# Refining a nanobody against a lactose repressor

The target is the lactose phosphotransferase system repressor from Lactobacillales: MIKNVRLNKIIDIVKLNGGNMTTSEIASTLGVSEVTIRRDLKELEAQGKIKREHGGATSIESPKRIEFSTDEKMLLNIDKKEIIGKKLGNLIPNNSTIFLGAGTTLLLSIPYLANKHLTFITNSYPAFQFLLKYDTRVILTAGELYKKTGEFLGKIAEKSFEDINIDYALCSTNGISENKVTTSNSQQGSLQSTAMSCSNKKIIVADTSKIGTLDVITFSTLDEFDLLVSDDDWNENIKRKYSRYIEIK

The binder starts as this nanobody: QVQLQESGGGSVQPGGSLTLSCAASGYFFNLYIMGWFRQAPGKENEGVAAIIALDGNTTYADSVKGRFTISRDNAKDTVYLRMNSLKPEDTAIYYCASIDLAKIFSSKEYYWGQGTQVTVSS

The site is largely helical. It offers greasy target residues such as I78, L107, L108 and P126, polar ones such as T104, and a loop around K148. Numbering runs sequentially along each chain, without an antibody scheme.

All structures and effects on binding here are computed, not measured. Each step changes the reference, meaning the best design so far.

## 1. D55→L

D55 in the binder's CDR2 hydrogen-bonds to the target's T104. What happens when leucine takes its place?

The design is expected to bind about as well as the reference, which stays. In a shifted pose, leucine lies against the target's T104, L107 and P126, while binder N57 bonds to T104. These gains may offset the lost bond and the contacts that binder F28 gives up.

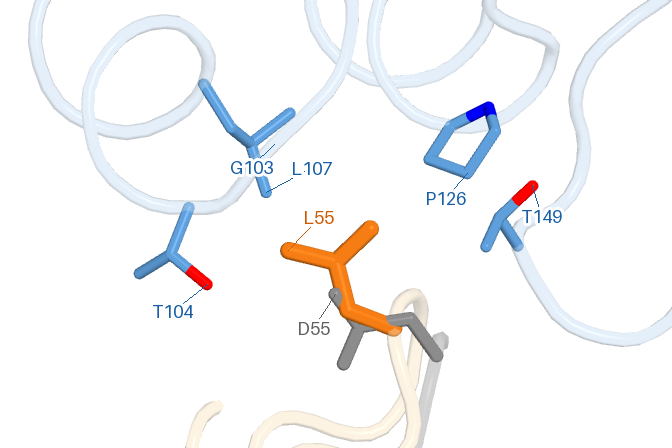
D55→L near target T104, L107 and P126, with the old binder overlaid on the new pose, the old side chain gray, the new one orange and target residues blue. These views use one predicted model apiece and draw its polar contacts as dashes; the discussion ignores those that don't recur across predictions.

## 2. D55→N and I104→L

Binder D55 bonds to the target's T104, and I104 in CDR3 rests on the target's I78. How do two conservative changes fare together?

The pair is expected to give a weaker binder and is dropped. The model finds no reliable placement, so there are no contacts to interpret, and neither change can be singled out.

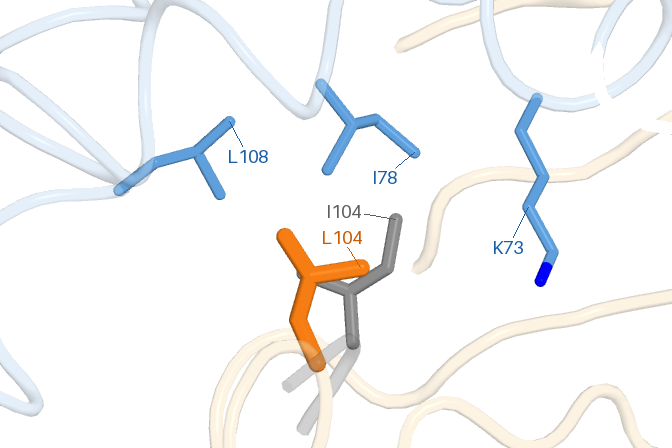
I104→L with target K73, I78 and L108.

## 3. T59→I and Y110→I

T59 in CDR2 meets the target's L75 and L76, while Y110 in CDR3 grazes its I66 and E67. What does isoleucine do at both?

Predicted binding is about level, so the reference stands. The pose moves, I59 adds the target's E72, and I110 only brushes its K64. Small losses elsewhere may cancel any gain.

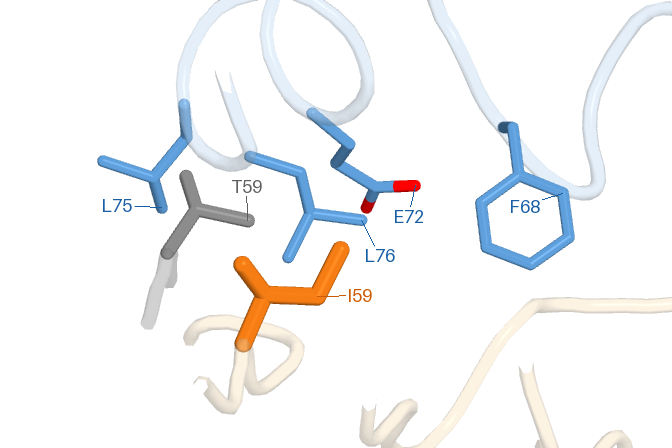
T59→I with target E72, L75 and L76.

## 4. I33→L and I104→L

I33 in CDR1 touches the target's F68, and binder I104 its I78. Does moving the branch in these side chains matter?

The result is expected to be a comparable binder, and neither change is kept. With the pose shifted, L33 meets the target's L76, and L104 its I78 and L108. Leucine seems tolerable at 104, which casts suspicion on D55→N in step 2 without proving it responsible.

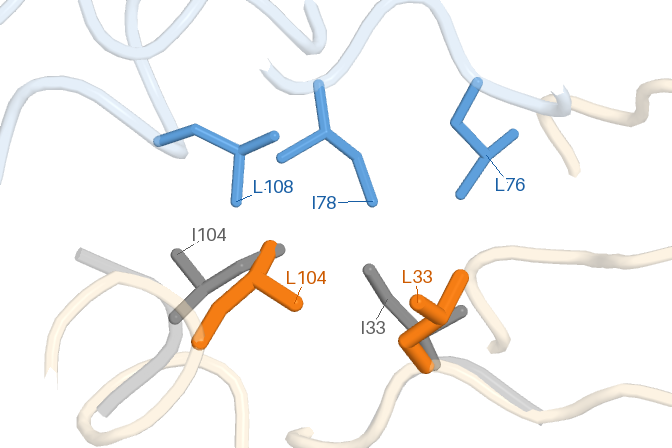
I33→L and I104→L near target L76, I78 and L108, with the old binder overlaid on the new pose.

## 5. N30→Y

N30 in CDR1 only skims the target's P126, K147 and K148. How does a large aromatic residue fare here?

This design is expected to be a stronger binder and becomes the reference. The pose adjusts, and tyrosine settles against the target's P126, K147, T149 and G150, hydrogen-bonding to the K147 backbone. It probably fills space that asparagine is too short to use.

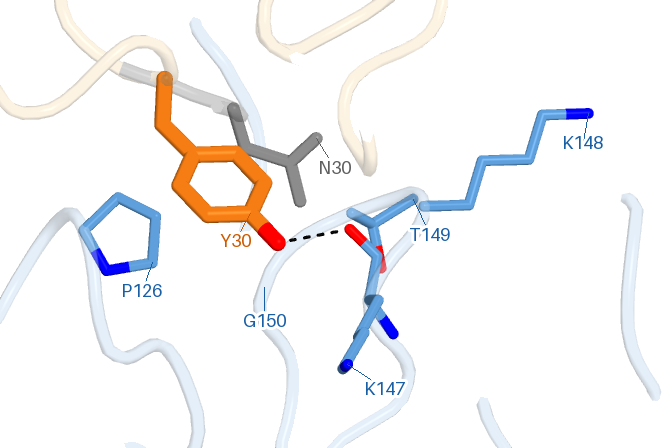
N30→Y with target P126 and K147 through G150.

## 6. L54→N

L54 in CDR2 now sits against the target's G103, P126 and T149. What follows from a polar residue of similar size?

A weaker binder is expected, so leucine stays. Asparagine makes only glancing contacts, and binder Y30 no longer rests on the target's K147. An amide likely gains little in a spot suited to nonpolar packing.

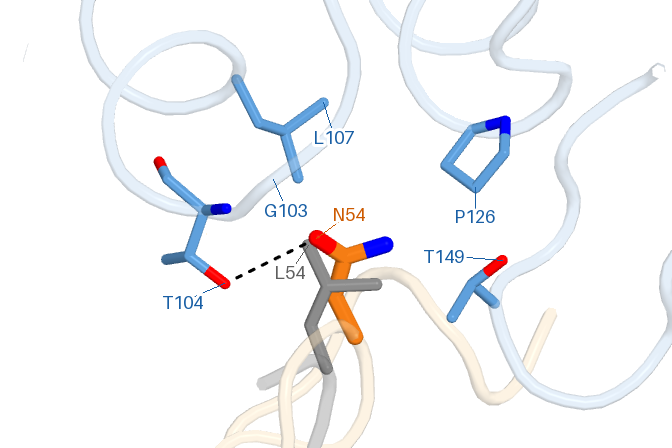
L54→N with target G103, P126 and T149.

## 7. L101→Y

L101 in CDR3 leans on the target's L108. What does tyrosine do there?

The variant is expected to be a much weaker binder and is discarded. Tyrosine reaches the target's L107 as well as L108, but the pose shifts and binder I33 loses the target's I78. The ring may be too bulky to fit without displacing the binder.

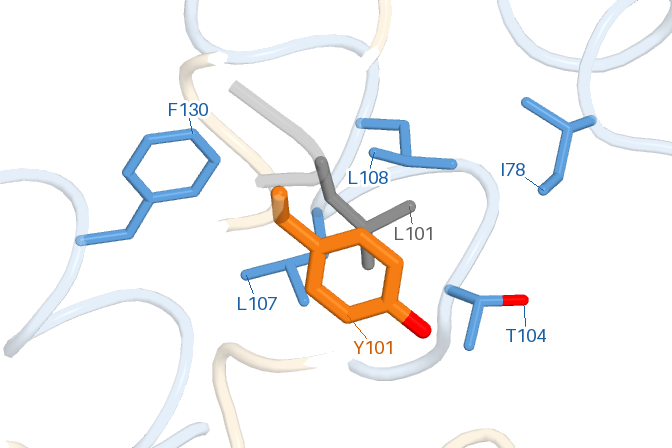
L101→Y with target L107 and L108.

## 8. L54→I

Binder L54 still touches the target's G103, P126 and T149. How does its isomer compare?

Isoleucine is expected to make a weaker binder, leaving the reference in place. In the altered pose it keeps only P126 of the three. Together with step 6, this suggests that leucine's shape matters as well as its greasiness.

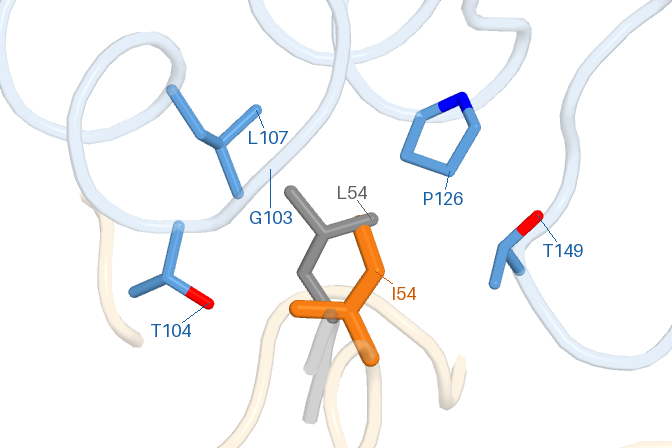
L54→I with target G103, P126 and T149.

## 9. L31→I

L31 in CDR1 lies on the target's L107 and P126. What does the same swap do here?

The design is expected to be a weaker binder and is set aside. The pose moves, and isoleucine trades both partners for the target's F130. Branching nearer the backbone probably fits this patch less well.

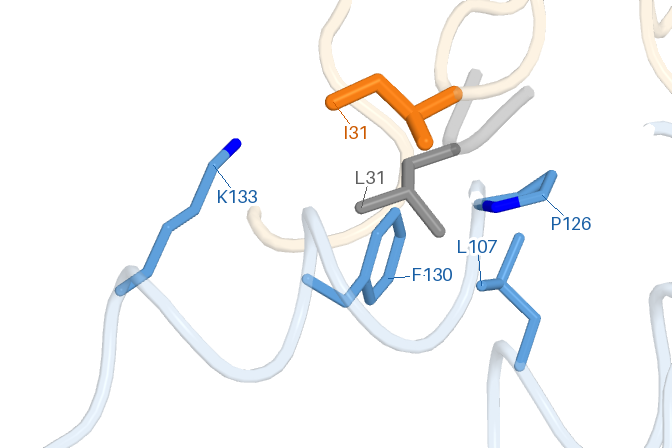
L31→I with target L107, P126 and F130.

## 10. D100→T

D100 in CDR3, initially salt-bridged to the target's K133, only grazes it in the reference. Does replacing it matter?

It does: a weaker binder is expected, and aspartate stays. Threonine has no lasting target contact. Aspartate may supply a loose attraction to the lysine or help shape CDR3.

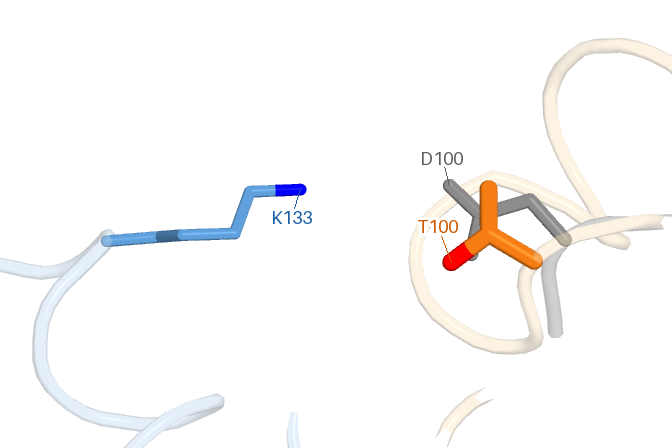
D100→T with target K133.

## 11. D55→F

Binder D55 retains its hydrogen bond to the target's T104. What happens with phenylalanine?

This version is expected to be a far weaker binder and is not kept. The ring meets the target's G103 and T104, but the pose shifts and binder Y30 loses its hold on the target's K147. Since leucine was tolerated in step 1, albeit before Y30 arrived, bulk is a likelier cause than the lost bond alone.

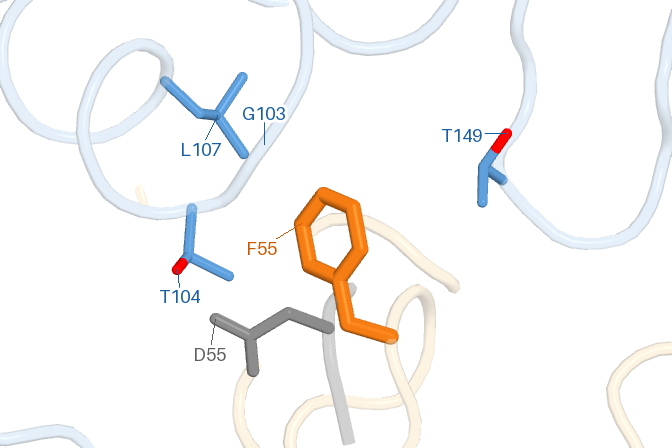
D55→F with target G103 and T104.

## 12. G35→S

G35, at the end of the binder's CDR1, has no lasting contact with the target. Can serine make a difference there?

The design is expected to be a stronger binder and takes over as the reference. The pose shifts, yet serine makes no steady target contact either, so contacts do not explain the gain. It might stiffen the nanobody beneath its loops.

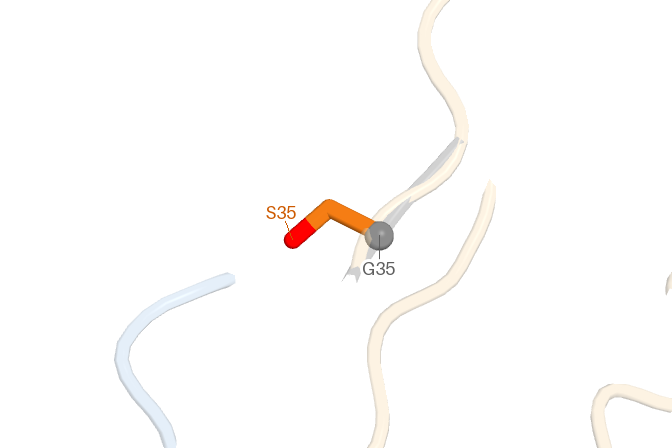
G35→S, with the old binder overlaid on the new pose and no target residue near enough to draw.

## 13. I99→M and K108→R

In CDR3, I99 makes no regular target contact, and K108 rests on the target's L75. What do methionine and arginine bring?

Together they are expected to give a stronger binder, and both enter the reference. In a shifted pose, M99 brushes L75, while R108 keeps that contact and forms a salt bridge with the target's D79. The charge pair is a plausible contributor, but the credit cannot be divided.

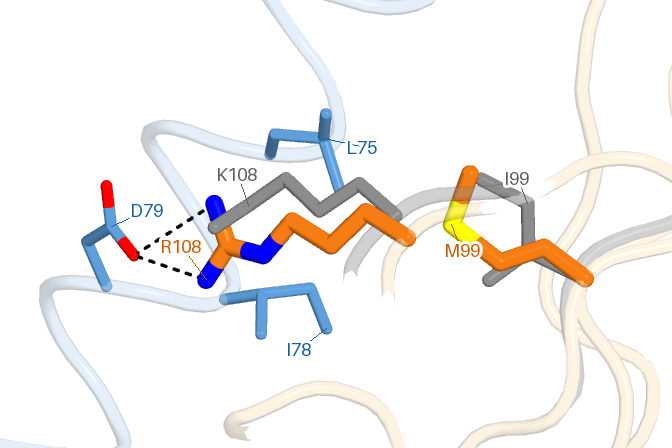
K108→R and I99→M with target L75, I78 and D79.

## 14. A53→P and M99→L

A53 in CDR2 has no steady target partner, and binder M99 lightly touches the target's L75. How do proline and leucine compare?

Binding is expected to be much the same, so the reference holds. The P53 backbone hydrogen-bonds to the target's T104, and L99 skims its M74 and L75. Contacts lost by binder L54 and T59 may balance the gains.

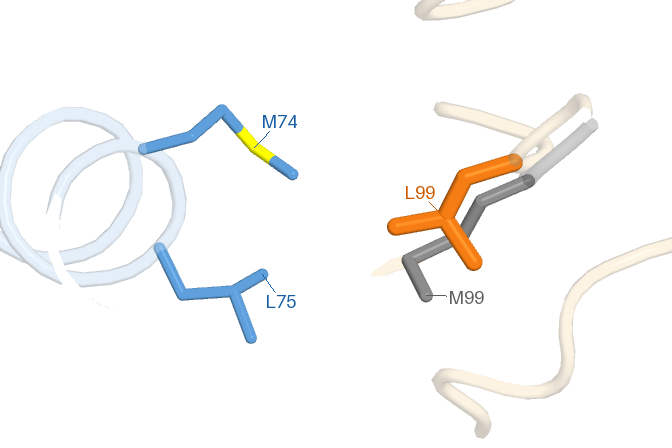
M99→L with target M74 and L75.

## 15. Y30→N

Binder Y30 covers the target's P126, K147, T149 and G150 and bonds to the K147 backbone. What if asparagine returns?

The reversion is expected to be a much weaker binder, so tyrosine remains. Asparagine keeps only P126. This lone change supports the inference that tyrosine's reach to the target loop matters.

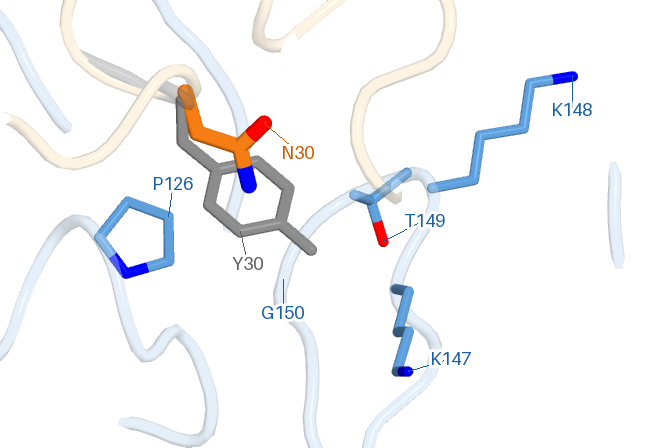
Y30→N near target P126 and K147 through G150, with the old binder overlaid on the new pose.

## 16. M99→S

Binder M99 just reaches the target's L75. What does a small polar residue do instead?

A far weaker binder is expected, and methionine stays. Serine has no steady target contact, and the pose shifts, parting binder I33, F37 and G47 from the target's M74, D71 and T70. As isoleucine and leucine also served at 99, hydrophobic bulk may support the surrounding binding surface.

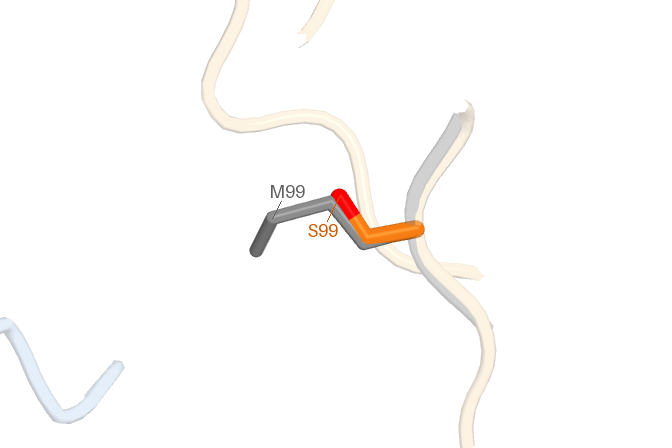
M99→S, with the old binder overlaid on the new pose and no target residue near enough to draw.

## 17. Y30→R and F105→G

Binder Y30 lies along the target's K147 loop, and F105 in CDR3 spans its I78, E82, L108 and Y112. What follows when both rings are replaced?

The design is expected to be a much weaker binder and is dropped. The pose shifts, arginine keeps only the bond to the K147 backbone, and glycine hardly reaches E82 and Y112. Lost packing probably hurts, though neither change is tested alone.

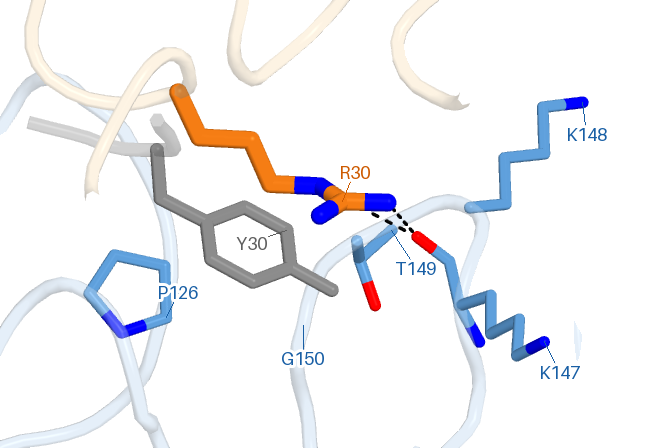
Y30→R with target P126 and K147 through G150.

## What this target wants

The best design comes from step 13 and carries N30→Y, G35→S, I99→M and K108→R. Its interface is modelled with confidence, and it is expected to be a far stronger binder than the start.

Its sequence is: QVQLQESGGGSVQPGGSLTLSCAASGYFFYLYIMSWFRQAPGKENEGVAAIIALDGNTTYADSVKGRFTISRDNAKDTVYLRMNSLKPEDTAIYYCASMDLAKIFSSREYYWGQGTQVTVSS

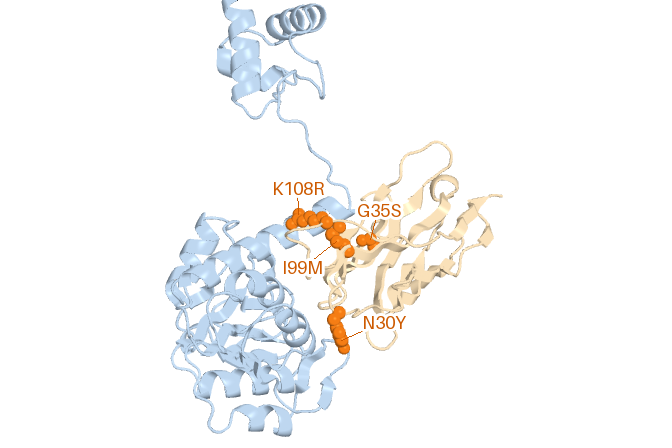
The whole final complex, with the target pale blue, the binder pale orange and side chains that differ from the start as orange spheres.

The predictions favor tyrosine at binder position 30, against the target's P126 and K147 loop, and leucines at 31, 54 and 101, on the patch around its L107, L108 and P126. Binder D55 bonds to the target's T104, and F105 covers its I78, L108 and Y112, though F105 is never changed alone. They also favor serine at 35, aspartate at 100 and a sizeable hydrophobic residue at 99, alongside an arginine at 108 that pairs with the target's D79.

They argue against aromatic rings at binder positions 55 and 101, isoleucine at 31 and 54, asparagine at 30 and 54, serine at 99 and threonine at 100.